# Side-chain changes in a minibinder against a bacterial four-helix bundle

The target is a bacterial four-helix bundle protein, possibly one domain of a longer chain. Its site is mostly helical, with small and nonpolar residues lying among charged ones.

Target sequence: MPFLALDLSLDLIRGLRPTIELLRRKSPRLRRQLEDSLAGIVQNVCEGSGRAGGDRPQLYRIGLGSLREVNGILLAAVAFGWLAEAPMAAERDRLGAILFGLQRR

Starting binder, 77 residues: DLKEILRQLVQIYKDGSPEDKEELEDFMVNLIASTAIAEGDAAKVVKEAKEVVPPSVLEKAKKKIAELEARRAEAAQ

Computed backbone of the complex, before any changes:
């Protein structure tokens, strides 16, 4: 599961490149926030996979929080009318479910 | 991999607190629905989910799929 979480996190960054580029024009602030949140998912998933003991669930919990920030930014872009729909919903839901399970262990 | 993820969520659901159970039901419903839309074969995904999740989750997921399909059909006009 942690290996799958990392792969999905990277796939999410790759799949959101067009959205990141769109936000460069529409809202440089939201672009930076999206990039930072995506990086936060990867950082916490990597650290969680490399640690032992009690710190691992908190790292996955922080990663889940960063994913929720990504989701919020995408919903904002939809509300502004810049996107017809928030992209990669299945991938975001899968990652969220995996991180939720990992943060509960 | 969908069934494997759902099995893990169901296990946490059985062991979880009331707060976890509500959030976990939402995760399962959303995951089934978004996977059904992404794969374009809702019947296949629902059949796979039926093997794993409680019936109440499956019925909520079917409702969500119908809502998402309607929204996509409207947006395509």

Every structure and every effect on binding here is computed, not measured. Each round changes the reference, which is the best design up to that point.

## Round 1: Q8M/A75L

Q8M/A75L leaves the design a much stronger predicted binder, and it becomes the reference. In binder helix 1, Q8 rests against target M1, whereas M8 lies over target G101. In helix 4, L75 grazes target A84 and E85, where alanine has no steady contact. Binder E4 also gains contact with target M1, and binder I5 with target R94. Methionine plausibly covers the surface that glycine leaves open, though neither change is tested alone.

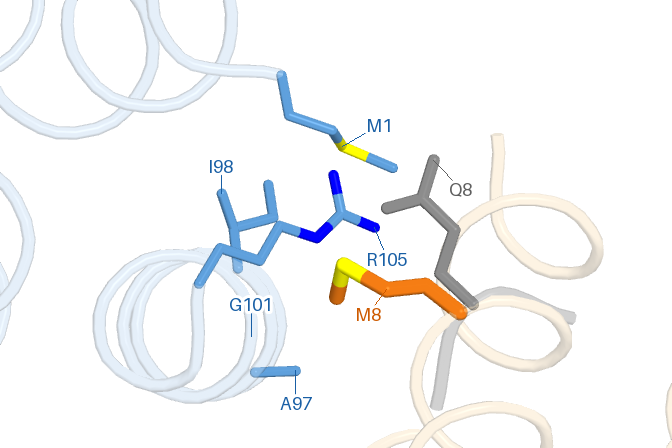
Q8M, with the old side chain gray, the new one orange, and target residues including M1, I98 and G101 blue. Here and below, any dashes link polar atoms that lie close in one sampled model; the description keeps to bonds found in a majority of the models.

## Round 2: D1T/I5M/L75R

With D1T/I5M/L75R, predicted binding comes out far weaker than for the reference. Binder D1 and L75 only brush the target in the reference, while I5 sits against target R94 and I98. The variant cannot be placed reliably, so disturbed packing at position 5 is only one possible cause.

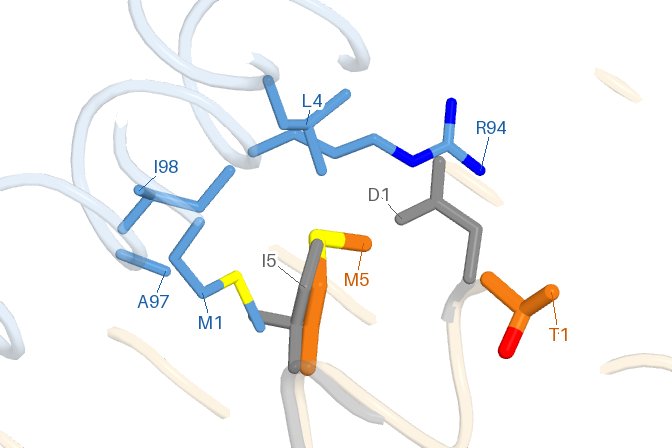
I5M and D1T overlaid on the reference pose, near target L4, R94 and I98.

## Round 3: I5F/S34A/L75A

Under I5F/S34A/L75A, modelled binding is much worse. In the reference, S34 of binder helix 2 lies against target A89 and A90 and hydrogen-bonds to D93. Alanine cannot make that bond, phenylalanine may crowd position 5, and the lightly touching L75 is shortened. No dependable complex emerges to separate these effects.

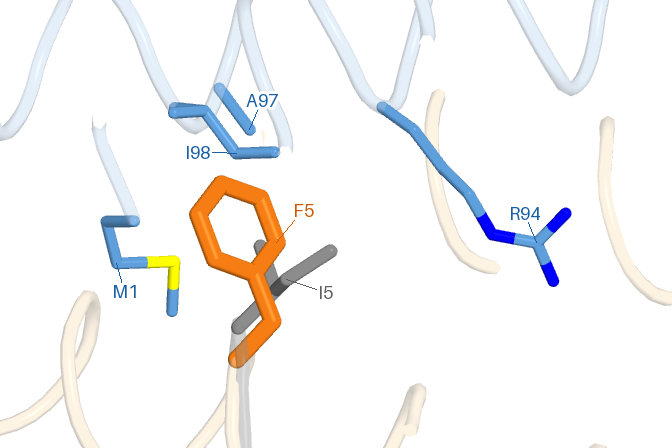
I5F overlaid on the reference pose, near target R94, A97 and I98.

## Round 4: F27L/L31M/E39N

F27L/L31M/E39N makes a stronger predicted binder, and all three helix 2 changes carry forward. Binder F27 covers target G96, A97 and F100, while L27 keeps only F100. M31 retains leucine's contacts with target D93 and R94 and adds A97. N39 gives up a faint contact with target R94, and binder M8 gains target I98. Methionine may be taking up room that the ring vacates.

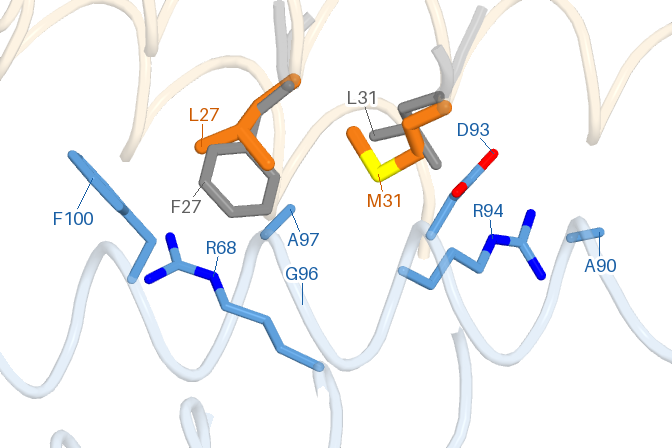
L31M and F27L beside target D93, R94, A97 and F100.

## Round 5: D20E/E23M

With D20E/E23M, computed binding falls far below that of the reference. There, binder D20 forms a salt bridge with target R104, and binder E23 pairs with target R68 while leaning on F100. The variant's placement is uncertain, but methionine removes one charge, and the longer glutamate may misalign the other.

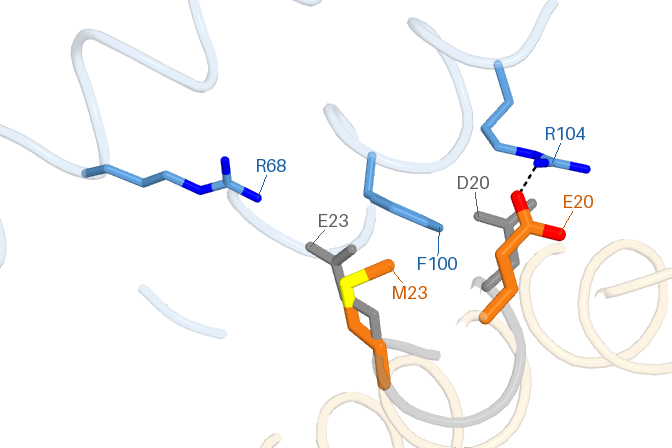
E23M and D20E with target R68, F100 and R104.

## Round 6: I5L/M31D

Under I5L/M31D, predicted binding is far worse. In the reference, binder I5 nestles among target M1, L4, R94 and I98, and binder M31 spans target D93, R94 and A97. The variant has no trustworthy pose. A partly buried aspartate beside target D93 seems more costly than exchanging two similar nonpolar side chains.

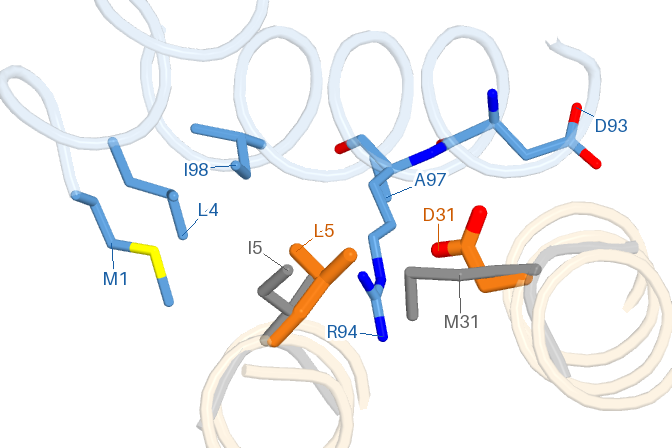
I5L and M31D placed on the reference pose, near target D93, R94 and I98.

## Round 7: E23W/R72A

E23W/R72A leaves a much weaker predicted binder. Both changes remove a salt-bridge partner, since binder E23 pairs with target R68 and binder R72, in helix 4, with target E85. Lost charge pairing is a reasonable inference, although no clear binding arrangement is found.

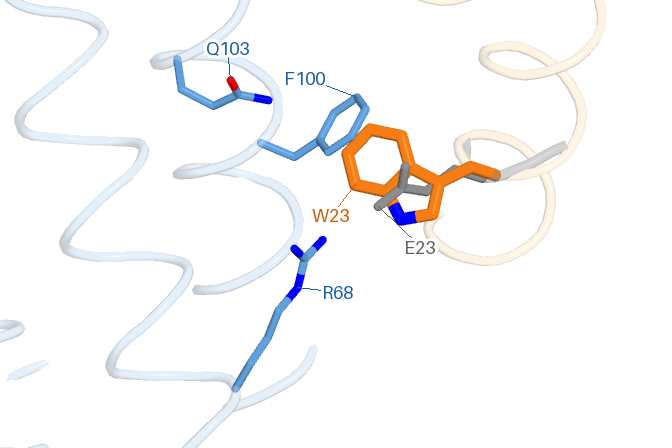
E23W placed on the reference pose, near target R68, F100 and Q103.

## Round 8: L27R/N39E

With L27R/N39E, modelled binding comes out stronger, and this design becomes the reference. Binder R27 keeps leucine's contact with target F100 and adds a hydrogen bond to the backbone of target G96, despite lying near the like-charged target R68. The restored E39 now forms a salt bridge with target R94. Either new polar contact could account for the gain.

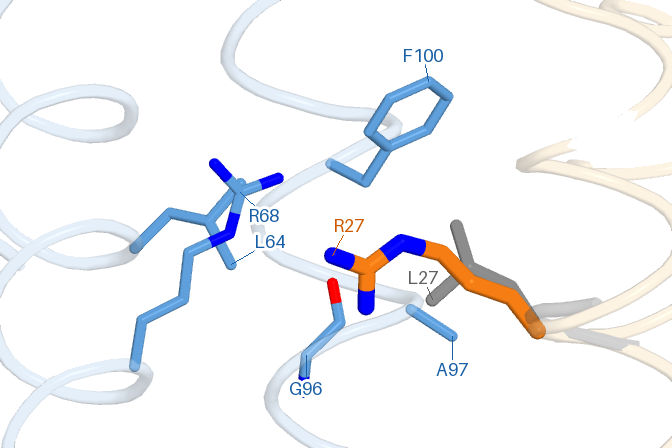
L27R among target R68, G96 and F100.

## Round 9: I5Q/M8Q

Under I5Q/M8Q, binding is predicted to be much worse. Binder I5 and M8 share target M1 and I98 in the reference, and M8 also covers target G101. Two polar amides probably suit this greasy patch poorly, but the variant's pose is too uncertain to show it.

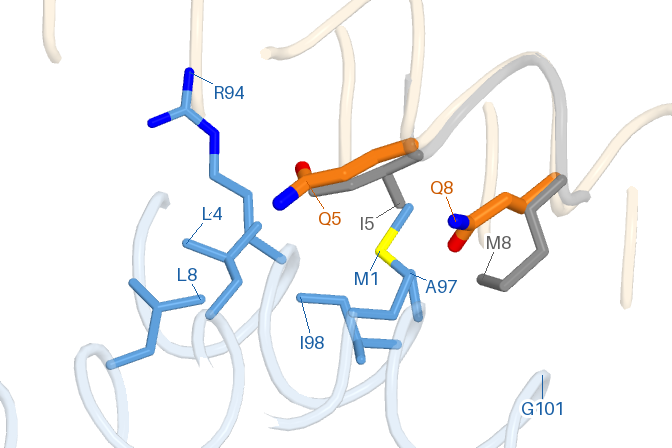
I5Q and M8Q overlaid on the reference pose, near target M1, I98 and G101.

## Round 10: I12D/S34K

I12D/S34K gives a far weaker predicted binder. In binder helix 1, I12 lies over target G101, whereas D12 forms salt bridges with target R104 and R105. K34 stays against target A89 and A90 and turns serine's hydrogen bond with D93 into a salt bridge. Meanwhile, binder M31 loses target D93 and A97. The added charge pairs apparently fail to repay the lost packing and the cost of shedding water.

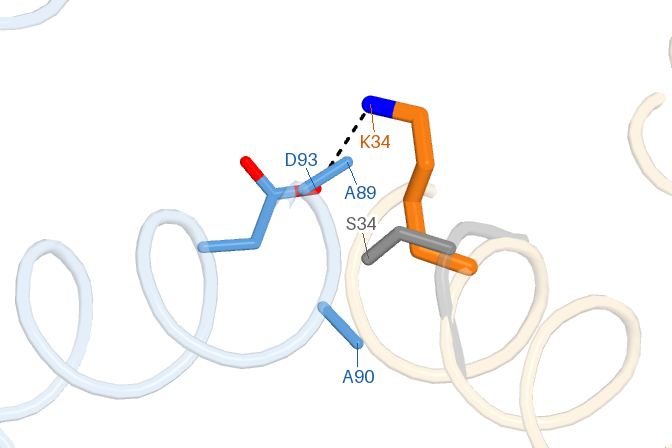
S34K beside target A89, A90 and D93.

## Round 11: S34V/R72K

With S34V/R72K, computed binding comes out much weaker than for the reference. Binder V34 still meets target A89 and A90 but has no hydroxyl for target D93, which binder M31 also loses. K72 keeps arginine's charge yet not its bridge to target E85. Two modest substitutions thus remove two polar links, and either loss may matter.

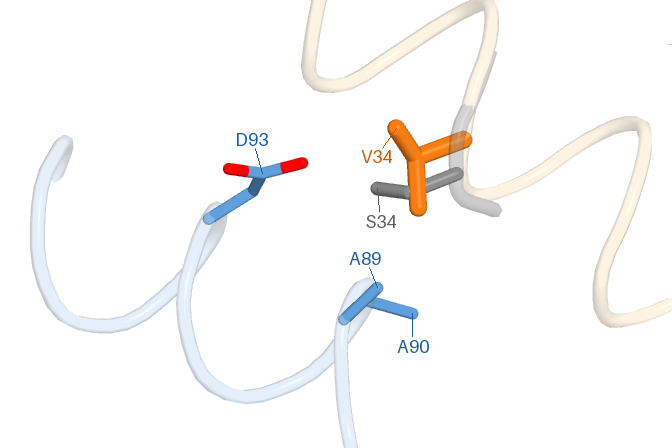
S34V beside target A89, A90 and D93.

## Round 12: M8V/I12E

Under M8V/I12E, modelled binding is far worse. Binder M8 and I12 both cover target G101 in the reference. Valine may be too short to reach it, and glutamate would bring a charge against a residue with no side chain to answer it. No reliable pose is available to check either idea.

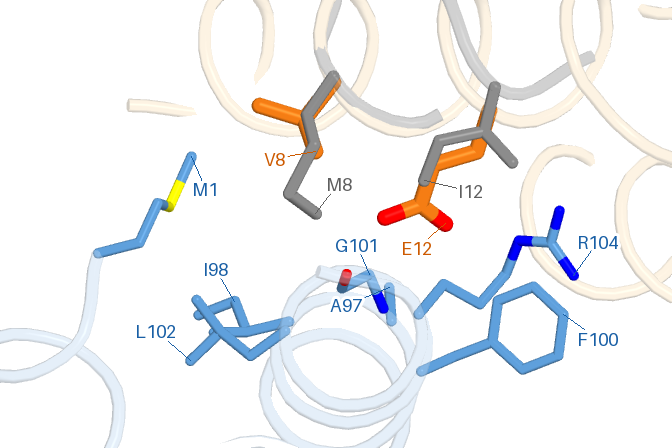
M8V and I12E placed on the reference pose, near target I98, G101 and R104.

## Round 13: I12D/D20Q

I12D/D20Q leaves the design a much weaker predicted binder. It removes the nonpolar cover that binder I12 gives target G101 and neutralizes the partner of target R104. The new contacts are unresolved, but an acid at position 12 does not appear to make up for those losses.

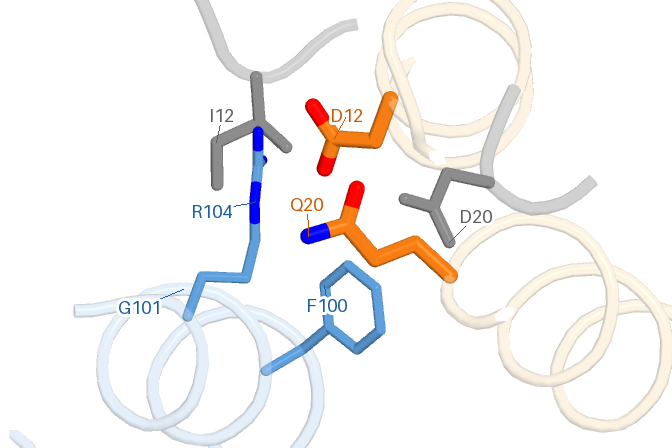
D20Q and I12D with target F100, G101 and R104.

## Round 14: I5L/E39A

With I5L/E39A, predicted binding comes out about equal, and the reference stays. Binder L5 keeps target M1, R94 and I98 but not L4, and A39 drops the bridge to R94. Binder M8 loses target M1 and I98, binder I12 shifts from target G101 to F100, and binder L75 settles against target A84. This tolerance suggests that the bridge is dispensable, and points to M31D as the main problem in round 6.

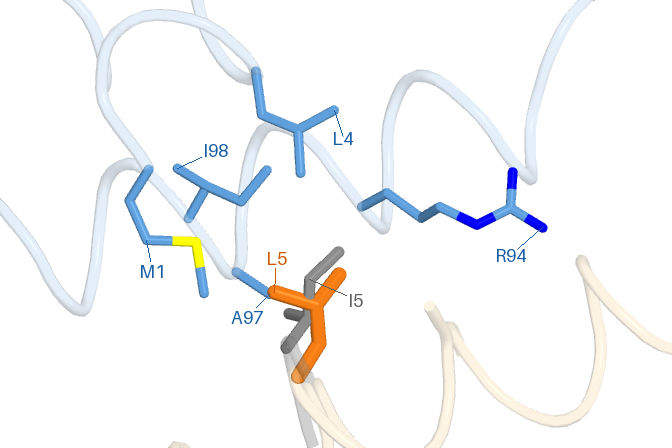
I5L among target M1, L4, R94 and I98.

## Round 15: D20S/A38F/E39N

Under D20S/A38F/E39N, computed binding is much worse. The binder loses the acids that pair with target R104 and R94, and gains a bulky ring where A38 of helix 2 just reaches target A90. The variant has no settled placement. Given round 14, D20S or A38F is a likelier cause than E39N.

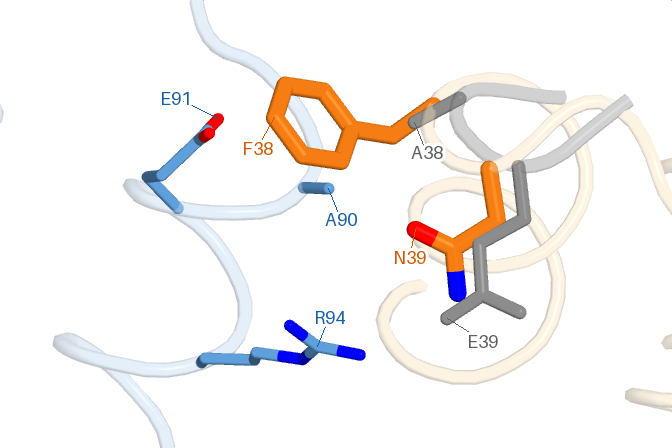
A38F and E39N overlaid on the reference pose, near target A90, E91 and R94.

## Round 16: D1Y/R27W

D1Y/R27W makes a far weaker predicted binder. At the binder's N terminus, Y1 rests on target L4, which aspartate only skims. W27 spreads across target L64, D93, G96, A97 and F100 but lacks arginine's hydrogen bond to the G96 backbone. The broader packing does not explain the drop, though the missing bond might.

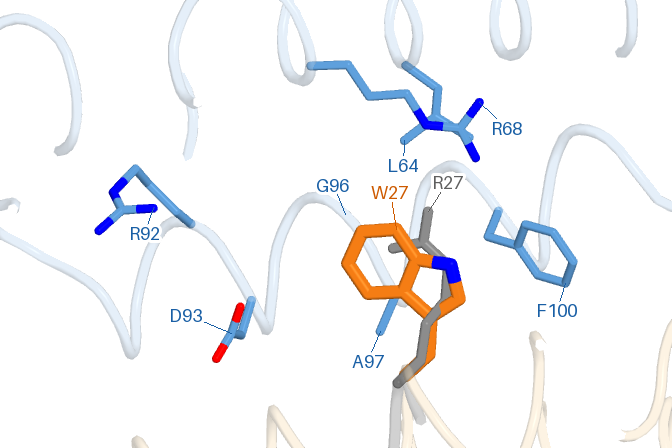
R27W among target L64, D93, G96, A97 and F100.

## Round 17: M31H/T35D/R72N

With M31H/T35D/R72N, modelled binding ends up far weaker than for the reference. Histidine replaces the flexible methionine lying across target D93, R94 and A97. Binder T35, in slight contact with target A90 and R94, becomes an acid, and N72 cannot form a salt bridge with target E85. Without a credible pose, the cause stays open.

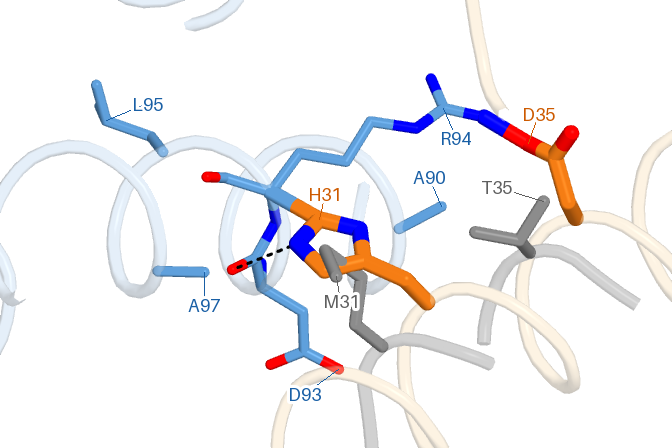
M31H and T35D with target A90, D93, R94 and A97.

## Round 18: R27N/E39K

Under R27N/E39K, predicted binding is much worse. Binder N27 only brushes target G96, A97 and F100, and seems too short to reproduce arginine's backbone bond and packing. K39 puts a positive charge beside target R94 in place of a salt bridge, which may cost more than simply removing the acid.

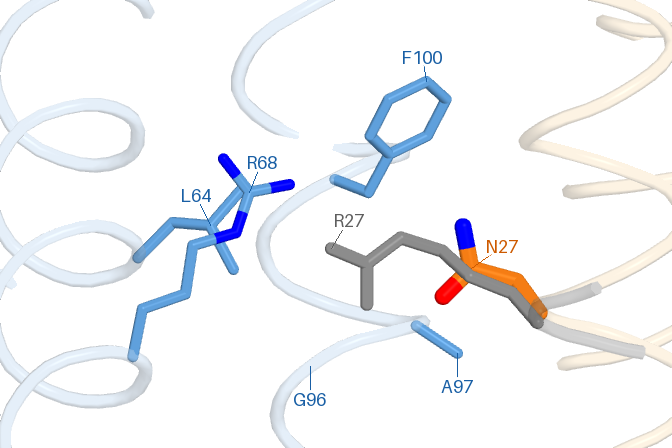
R27N near target G96, A97 and F100.

## Round 19: E23W/M31H

E23W/M31H leaves a much weaker predicted binder. Tryptophan cannot replace the salt bridge from binder E23 to target R68, and a rigid, polar histidine may fit poorly where M31 reaches target A97. The variant's position is again uncertain. Both changes appear in earlier weakened variants, but never alone.

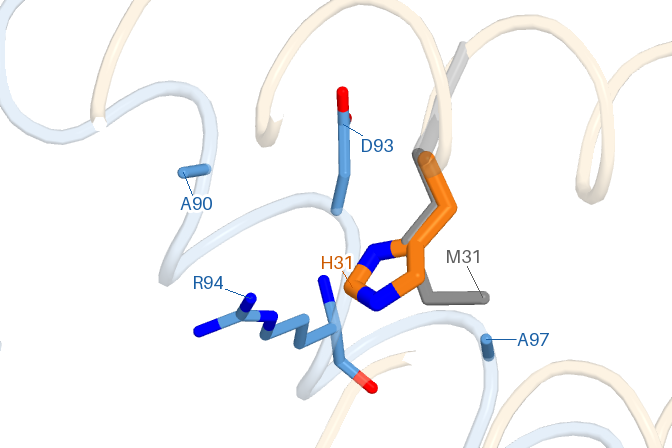
M31H placed on the reference pose, near target D93, R94 and A97.

## The best design and what the target wants

The best design comes from round 8 and is predicted to bind far better than the start, with a confidently modelled interface. Its net changes are Q8M/F27R/L31M/A75L.

Final sequence: DLKEILRMLVQIYKDGSPEDKEELEDRMVNMIASTAIAEGDAAKVVKEAKEVVPPSVLEKAKKKIAELEARRAELAQ

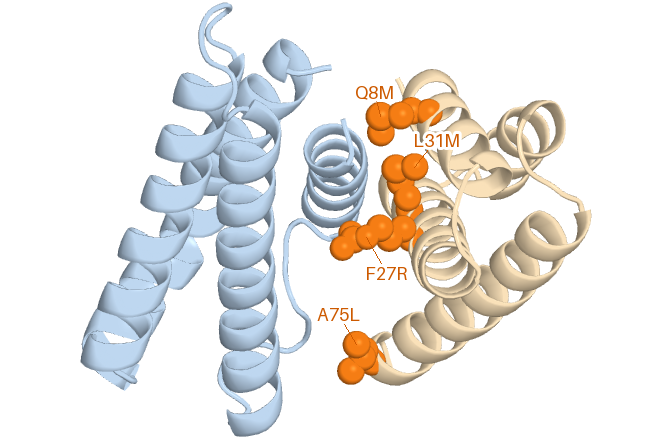
The final complex, with the target pale blue, the binder pale orange and side chains that differ from the start as orange spheres.

The predictions favor a nonpolar face on binder helix 1: isoleucine or leucine at 5, methionine at 8 and isoleucine at 12, covering target M1, I98 and G101. Binder L9 and L24, never varied, lie against target A97 and F100 respectively. On helix 2, they favor arginine at 27, long enough to touch target F100 and bond to the G96 backbone, flexible methionine at 31, and a small serine at 34 that hydrogen-bonds to target D93.

Around this core, the favored designs pair binder D20, E23 and R72 with target R104, R68 and E85 respectively. The bridge from binder E39 to target R94 looks optional.

Because changes always come in groups, single-position preferences are inferences. With that caution, the predictions argue against acids at 12 or 31, histidine at 31, glutamines at both 5 and 8, tryptophan or asparagine at 27, and replacing binder D20, E23, S34 or R72. Extra salt bridges or larger rings do not by themselves ensure better predicted binding.